The target is holo-[acyl-carrier-protein] synthase from Eubacteriales.

Target sequence (residues cited without a prefix): MIAGIGMDMVEIHRVVKACERAAFLKKYFTEAERELIAVDLKRAADNFAVKEAVSKMFGTGFREISPIDIECLRDKLGKPYVNLYGKAAEYKRLLSIDEIYVTITNTRELSAAVAVGETKNEISYESRTDEGD

Starting antibody Fv (chains prefixed H: and L:, each numbered sequentially): VH: DVQLQESGPSLVKPSQTLSLTCSVTGDSSFNPFWSWIRKFPGNRLEYMGFVMDKDFTEYNPSLKSRISITRDTSKNQYYLDLNSVTTEDTATYYCANYNLDYWGQGTLVTVSA VL: DIVLTQSPATLSVTPGNSVSLSCRASQSVDNVLHWYQQKSHESPRLLIKYADDRFSGIPSRFSGSGSGTDFTLSINSVETEDFGMYFCQQDDDEPATFGGGTKLEIK

Structure prediction before any mutation:
């Protein structure tokens, strides 16, 4: 069942501009994320939108969770996924969230992301769409 | 084409709160990122902090107990509140973009009895 | 906090001559060191970012060099509009910090 949902939008230009400060990249993005950003600066805006969407899915915003604790990467098909660390990992456990699904879309000017948290119940069953739900 | 203008009182008494406004024109950004910096007598500059979105702020640790940076995106305004000021807070206060590549004109604030 | 020490505090120069301004960091800041100019009654103006990358619109007579702890701003053939204060700023470690400045004045 769905345990939470969050959405956010960021202006690509502002996040790309912020990346000109080394401190911004070092503080808010993991090394693996910075490798993605080095290939395409727009991925910084995409990933920041994901970090905000996940924080809203938890209901905490960034008052309790640091953006670096929400790592957004891409799988073999280019699909975004998240790894959680620190306080973000603690909230995932405290809220009994088993899986987190994220998606990203862009306009020329905006990056938008949605995050959905799923909790499995004890009366769950398999279906042909149960790969991460 | 972006213009930054600081405004607020030029004189504040010790123990009061210093409150300044940065008014921004020529920027239609949905979620702009802004900083506050001050320059003391004797030309020492101090980075005070920034605001990036509604609730995402970071402050210089030396000011963390006294400082608040907030925004009103409907007015394109950013605010600095510095509590419990002393004469050592006398400085010229600047707002600037997060990247510090363009700055307001600055406003001198004197803290004295 | 990372302390940035600028030297000399004041540098007197005749227009047309070249000068070098020094900034030394208390620990390595890699190349994350920026230079600003501030003229009387004006706001700071970014000149050089990342030790040697001249900002848009800055004349080619300004150049930067260095890494780690030792940085230099060079001004070839100083013009009358170049007189004022020069600050270095590091952004490698929090909080961001500035040097004490070098005043460039007419000899």
């Amino acid at each position: 069942m769905i345990a939470g949902i969050g959405m956010d939008m960021v202006e690509i230009h502002r996040v790309v501009k912020a990346c000109e400060r080394a401190a911004f990249l070092k503080k808010y993005f993991t090394e693996a994320e910075r490798e993605l950003i080095a290939v395409d600066l727009k991925r910084a805006a995409d990933n920041f939108a994901v970090k905000e969407a996940v924080s809203k899915m938890f209901g905490t915003g960034f008052r309790e969770i640091s953006p670096i604790d929400i790592e957004c990467l891409r799988d073999k098909l280019g699909k975004p996924y998240v790894n959680l660390y620190g306080k973000a990992a603690e909230y995932k456990r405290l809220l009994s969230i088993d899986e987190i699904y994220v998606t990203i879309t862009n306009t020329r000017e905006l990056s938008a992301a949605v995050a959905v948290g799923e909790t499995k119940n004890e009366i769950s069953y398999e279906s042909r769409t149960d790969e991460g739900d | 084409d972006v213009q930054l203008q600081e405004s607020g009182p030029s004189l504040v008494k010790p123990s009061q709160t210093l409150s300044l406004t940065c008014s921004v024109t020529g920027d239609s950004s949905f979620n702009p990122f802004w900083s506050w910096i001050r320059k003391f007598p004797g030309n020492r500059l101090e980075y005070m902090g920034f605001v990036m979105d509604k609730d995402f702020t970071e402050y210089n640790p030396s000011l963390k107990s006294r400082i608040s940076i907030t925004r009103d995106t409907s007015k394109n305004q950013y605010y600095l509140d510095l509590n419990s000021v002393t004469t050592e807070d006398t400085a010229t206060y600047y707002c600037a973009n997060y990247n510090l590549d363009y700055w307001g004109q600055g406003t001198l604030v004197t803290v004295s009895a | 906090d990372i302390v940035l020490t600028q030297s000399p505090a004041t540098l007197s120069v005749t227009p047309g001559n070249s000068v070098s301004l020094s900034c030394r960091a208390s620990q390595s800041v890699d190349n994350v060191l920026h230079w600003y100019q501030q003229k009387s009654h004006e706001s700071p103006r970014l000149l050089i970012k990342y030790a040697d990358d001249r900002f848009s619109g800055i004349p080619s007579r300004f150049s930067g060099s260095g890494s780690g702890t030792d940085f230099t701003l060079s001004i070839n053939s100083v013009e009358t509009e170049d007189f004022g204060m020069y600050f270095c700023q590091q952004d490698d470690d929090e909080p961001a910090t500035f040097g004490g400045g070098t005043k460039l004045e007419i000899k």

All structures and binding outcomes described here are computed predictions rather than measurements.

The first mutant, H:Asp55Thr + L:Asp91Ser, replaces aspartates that form salt bridges with Arg63 and Arg21, respectively. With these swaps, the binder is predicted to bind about as tightly as its parent, the starting design, which is kept. H:Thr55 hydrogen-bonds to Glu52, and L:Ser91 still rests against Arg21. Neither bridge seems indispensable, although the new hydrogen bond may offset a loss.

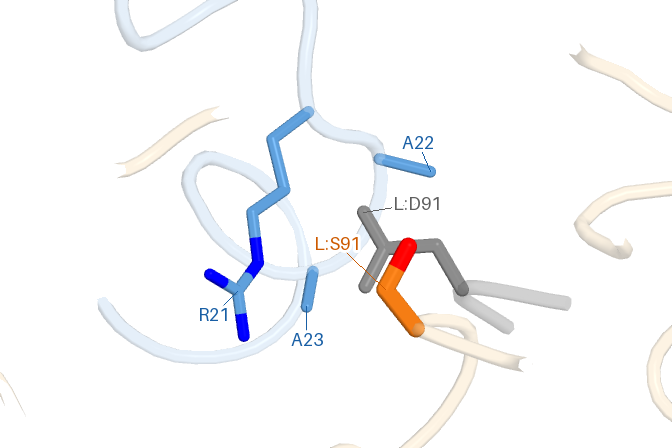
L:Asp91Ser beside Arg21, Ala22 and Ala23, with the old side chain gray, the new one orange and target residues blue. Here and below, any dashes link polar atoms that lie close in one sampled model; the description keeps to bonds found in a majority of the models.

H:Asp55Asn + L:Lys49Asp alters the partner of Arg63 again, along with a framework lysine paired with Glu20. Computationally, this mutant compares very unfavorably with the parent. It adopts no reliable pose, so its contacts are unknown. Since position 55 tolerates neutral threonine, suspicion falls on placing an acid opposite Glu20, though neither swap is tested alone.

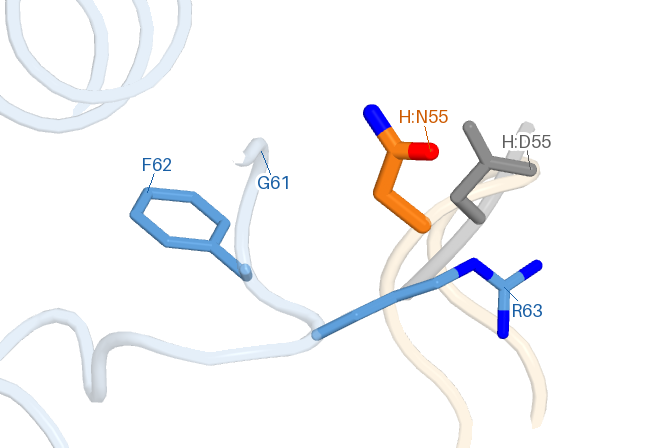
H:Asp55Asn near Gly61, Phe62 and Arg63, with the mutant laid onto the parent's pose.

H:Met52Val changes a CDR-H2 residue that lies against Phe24. Bearing this swap, the binder is expected to bind far less strongly. Again, no dependable pose emerges. Short, branched valine probably cannot fill the space that methionine reaches.

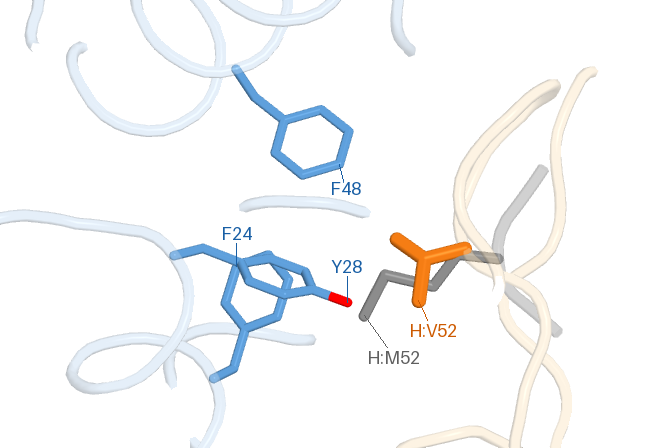
H:Met52Val with Phe24, Tyr28 and Phe48.

In H:Lys54Glu + H:Glu58Asp, the lysine has no persistent target contact, while the glutamate leans on Lys27, pairs with its charge and hydrogen-bonds to Tyr28. The binder is predicted to bind more tightly and becomes the parent. H:Asp58 keeps both polar bonds, H:Glu54 makes no lasting contact, and the backbone of H:Asn31 gains a hydrogen bond to Arg14. Extra negative charge may suit this lysine- and arginine-rich surface, but the contacts do not single out either swap.

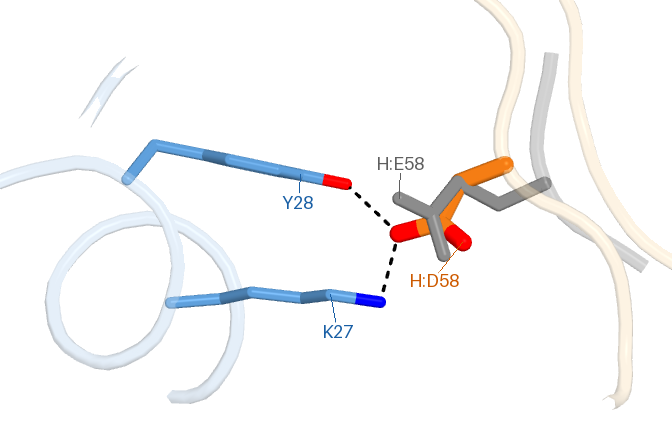
H:Glu58Asp with Lys27 and Tyr28.

H:Asn31Gly + H:Asp55Glu replaces that asparagine, whose backbone bonds to Arg14, and an aspartate that now only grazes Phe62. In the computation, the mutant binds comparably to the parent, which stays. Glycine preserves the hydrogen bond, which needs no side chain, and H:Glu55 finds no stable partner. Neither side chain appears to contribute much here.

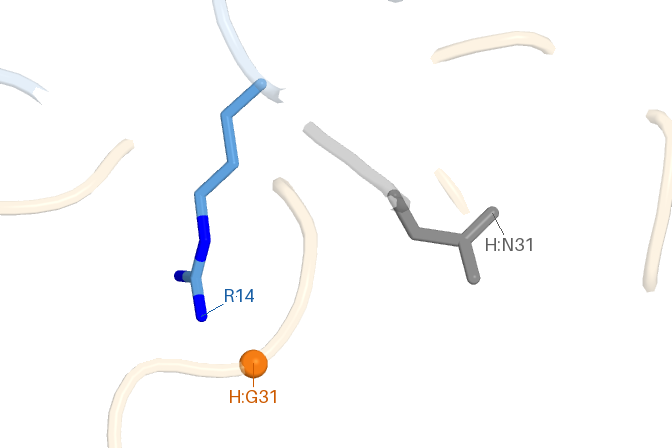
H:Asn31Gly near Arg14, with the parent laid onto the mutant's pose.

H:Phe50Tyr + L:Asp91Phe modifies a ring in contact with Tyr28 and an acid paired with Arg21. This binder is modelled to bind less strongly. H:Tyr50 hydrogen-bonds to Tyr28, while L:Phe91 lies against Arg21 and makes a backbone bond with Ala23. The salt bridge disappears, but serine at this position loses it too without evident cost. Likelier causes are the added hydroxyl or the bulk of L:Phe91, since H:Tyr98 also loses its packing against Ala18 and Arg21.

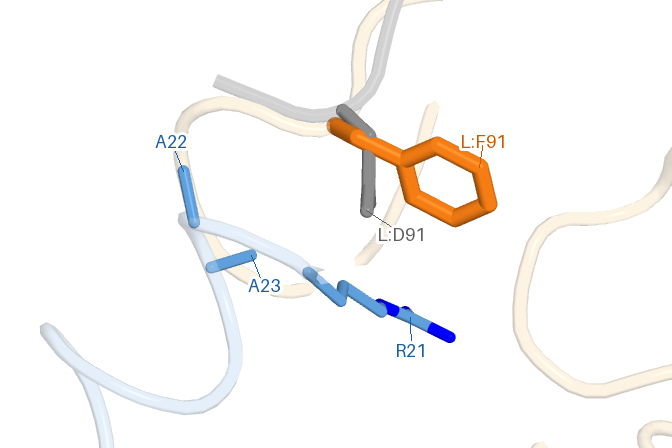
L:Asp91Phe with Arg21, Ala22 and Ala23.

H:Phe33Asn + H:Phe50Tyr exchanges two phenylalanines, the first touching Ala18 and Phe24 and the second Tyr28. With this pair, predicted binding is less tight. H:Asn33 bonds to the backbone of Arg14 but gives up the nonpolar contacts, and H:Tyr50 only brushes Phe24 and Tyr28. Both mutants with H:Tyr50 fare worse, suggesting that this hydrophobic patch suits an unsubstituted ring, although the swap is never isolated.

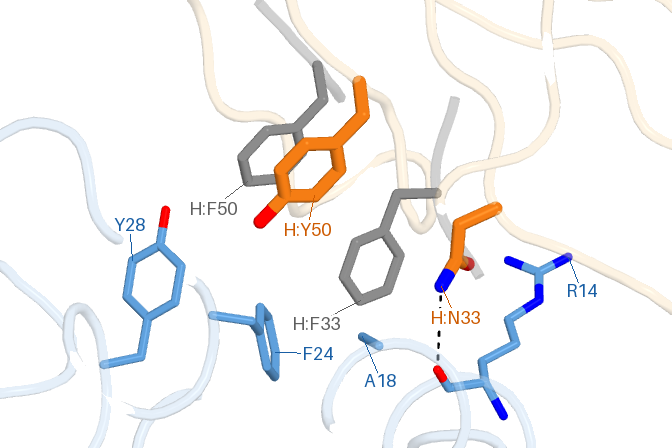
H:Phe33Asn + H:Phe50Tyr with Arg14, Ala18, Phe24 and Tyr28.

In H:Met52Tyr + H:Phe56Leu, the methionine now contacts Phe48, and the phenylalanine sits among Tyr28, Phe48, Phe62 and Pro67. Computationally, the mutant binds favorably compared with the parent and takes its place. H:Tyr52 reaches both Phe48 and Glu52, while H:Leu56 retains all four neighbors. Salt bridges also appear from H:Asp27 to Arg14 and from L:Lys49 to Glu20, though H:Asp58 loses its bond to Tyr28. A larger residue beside a smaller one may fit this aromatic cluster better, but the two share the credit.

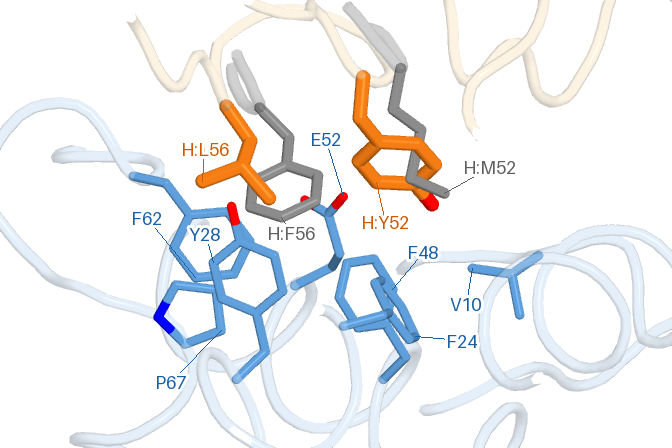
H:Met52Tyr + H:Phe56Leu with Val10, Phe24, Tyr28, Phe48, Glu52, Phe62 and Pro67.

H:Tyr98Val shrinks a CDR-H3 residue that touches Ala18, Arg21 and Phe24 and hydrogen-bonds to Arg21 through its backbone. The binder is expected to bind with essentially unchanged strength, and the parent is retained. Valine keeps the Ala18 contact and the backbone bond, while H:Phe50 picks up Phe24. That compensation may explain why the ring is dispensable.

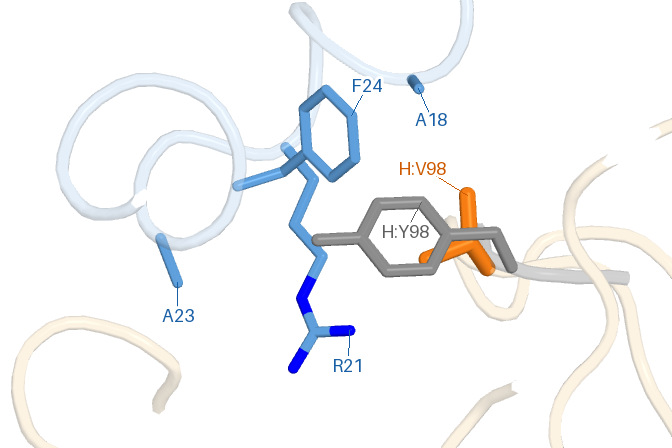
H:Tyr98Val with Ala18, Arg21, Ala23 and Phe24.

H:Asn31Asp + H:Asn99Asp adds two charges. H:Asn31 skims Val10, Glu11 and Arg14, whereas H:Asn99 rests on Lys17 and bonds to its backbone. With these swaps, the binder is predicted to bind less tightly. H:Asp31 settles against Arg14, and the H:Asp27 bridge to that arginine is lost. H:Asp99 gains a salt bridge to Lys17 but forfeits the backbone bond and lies near Glu20. Unlike an amide, a carboxylate cannot donate a hydrogen bond, and repulsion may add to the cost.

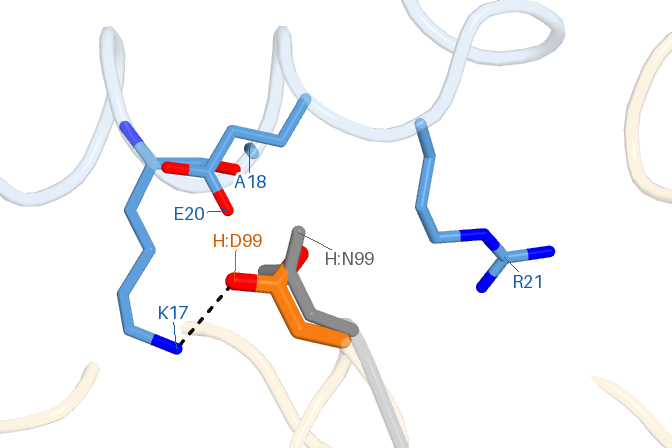
H:Asn99Asp with Lys17, Ala18, Glu20 and Arg21.

H:Tyr52Val removes the ring that spans Phe48 and Glu52. The computed binding compares unfavorably with the parent's. Valine still touches Phe48 but no longer reaches Glu52. As valine also does worse than methionine here, the position seems to need a long or large side chain.

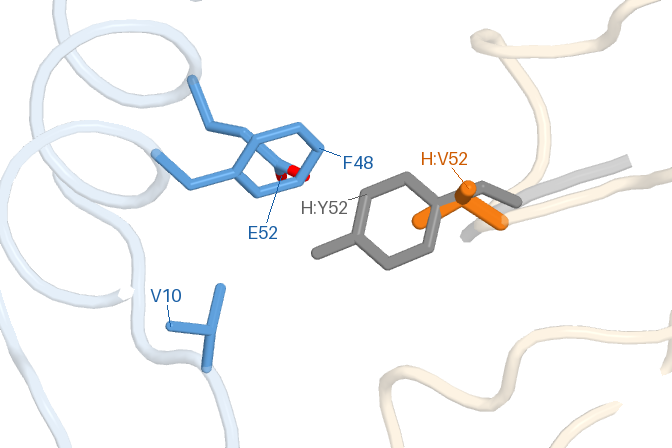
H:Tyr52Val with Val10, Phe48 and Glu52.

H:Phe33Met + H:Asp101Tyr replaces a ring lying against Arg14, Ala18 and Phe24 and an acid paired with Lys17. Bearing both swaps, the binder is modelled to bind about as strongly, so the parent stands. The pose shifts: H:Met33 contacts Arg14, Lys17 and Ala18, H:Phe50 moves from Tyr28 to Phe24, and H:Tyr52 engages Arg14. H:Tyr101 has no consistent partner. The rearranged contacts apparently make up for the lost ring and salt bridge.

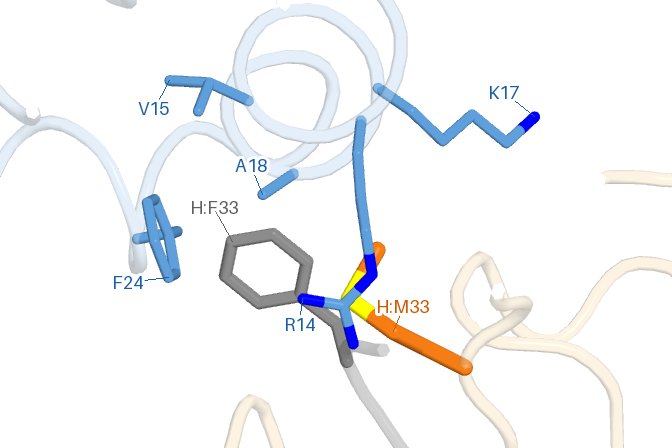
H:Phe33Met with Arg14, Val15, Lys17, Ala18 and Phe24.

H:Phe33Leu + H:Asn99Asp changes the same ring together with the asparagine bonded to the Lys17 backbone. Predicted binding is less tight. The pose shifts much as it does with methionine, and H:Leu33 holds Arg14 and Ala18 but not Phe24. H:Asp99 again trades the backbone bond for a salt bridge beside Glu20. Because a similar shift is tolerated in the preceding mutant, the aspartate is a plausible cause, though leucine may contribute.

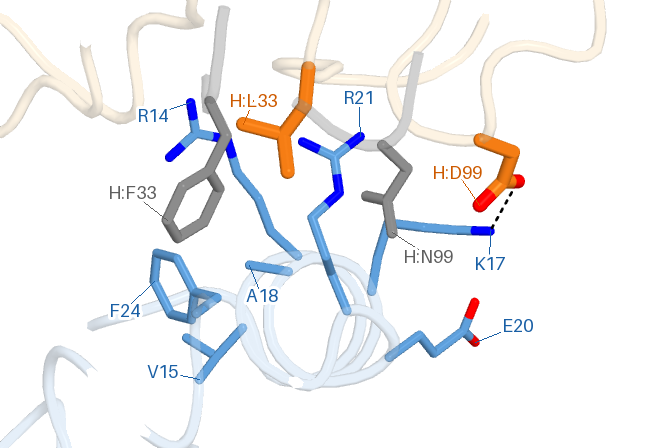
H:Phe33Leu + H:Asn99Asp with Arg14, Val15, Lys17, Ala18, Glu20, Arg21 and Phe24.

H:Asp53Gln replaces a CDR-H2 acid that lies close to the like charge of Glu52. Computationally, this mutant binds favorably compared with the parent and succeeds it. Glutamine forms no lasting target contact, while H:Pro32 comes to rest against Arg14. The gain most likely comes from relieving repulsion.

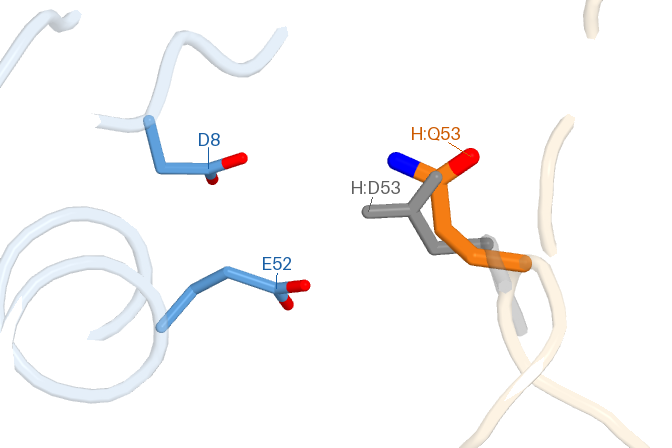
H:Asp53Gln with Asp8 and Glu52.

H:Pro32Asp + H:Phe33Leu alters adjacent CDR-H1 residues, the proline touching Arg14 and the phenylalanine Ala18 and Phe24. The binder is expected to bind less strongly. H:Asp32 forms a salt bridge with Arg14 but approaches Glu11, and H:Leu33 keeps only Phe24. Repulsion, loss of proline's rigidity or reduced nonpolar contact could each be responsible.

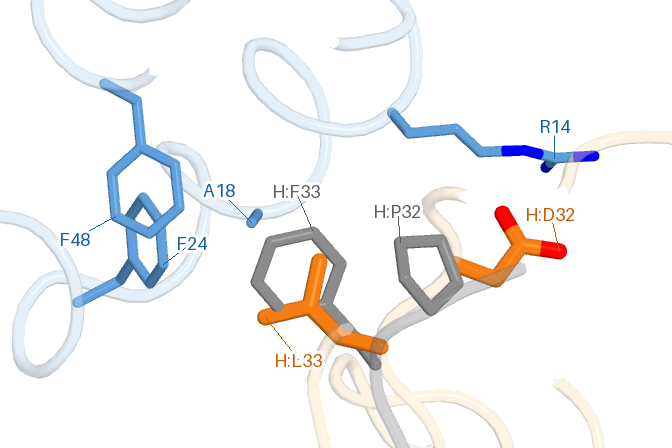
H:Pro32Asp + H:Phe33Leu with Arg14, Ala18, Phe24 and Phe48.

The best design overall therefore carries H:Met52Tyr + H:Asp53Gln + H:Lys54Glu + H:Phe56Leu + H:Glu58Asp. It has a confidently modelled interface and is predicted to bind far better than the starting design.

Final sequence: VH: DVQLQESGPSLVKPSQTLSLTCSVTGDSSFNPFWSWIRKFPGNRLEYMGFVYQEDLTDYNPSLKSRISITRDTSKNQYYLDLNSVTTEDTATYYCANYNLDYWGQGTLVTVSA VL: DIVLTQSPATLSVTPGNSVSLSCRASQSVDNVLHWYQQKSHESPRLLIKYADDRFSGIPSRFSGSGSGTDFTLSINSVETEDFGMYFCQQDDDEPATFGGGTKLEIK

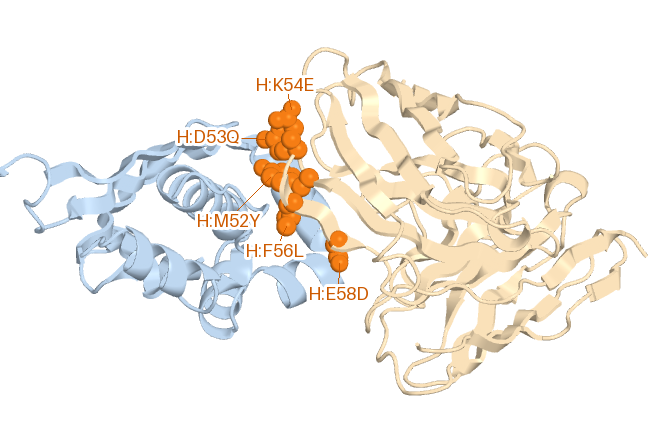
The final complex, with the target pale blue, the binder pale orange and side chains that differ from the start as orange spheres.

The predictions favor a binder that covers the hydrophobic patch of Ala18, Phe24, Tyr28, Phe48, Phe62 and Pro67. That calls for a large side chain such as tyrosine at H:52, leucine alongside it at H:56, and probably phenylalanine at H:50. H:33 is best served by phenylalanine or perhaps methionine, while H:98, which bonds to Arg21 through its backbone, accepts either tyrosine or valine.

Around this patch, the favored design sets H:Asp58 and L:Glu94 against Lys27, L:Asp91 against Arg21, H:Asp101 against Lys17 and L:Lys49 against Glu20, although the bridges from L:91 and H:101 appear replaceable. Neutral amides are preferred at H:53, near Glu52, and at H:99, on the Lys17 backbone. The clearest things to avoid are valine at H:52 and aspartate at H:53. Tyrosine at H:50 and aspartate at H:32, H:99 or L:49 are also disfavored, though only in combination with other swaps. On this mixed-charge surface, a new salt bridge seems a poor bargain when it brings an acid close to one of the target's glutamates.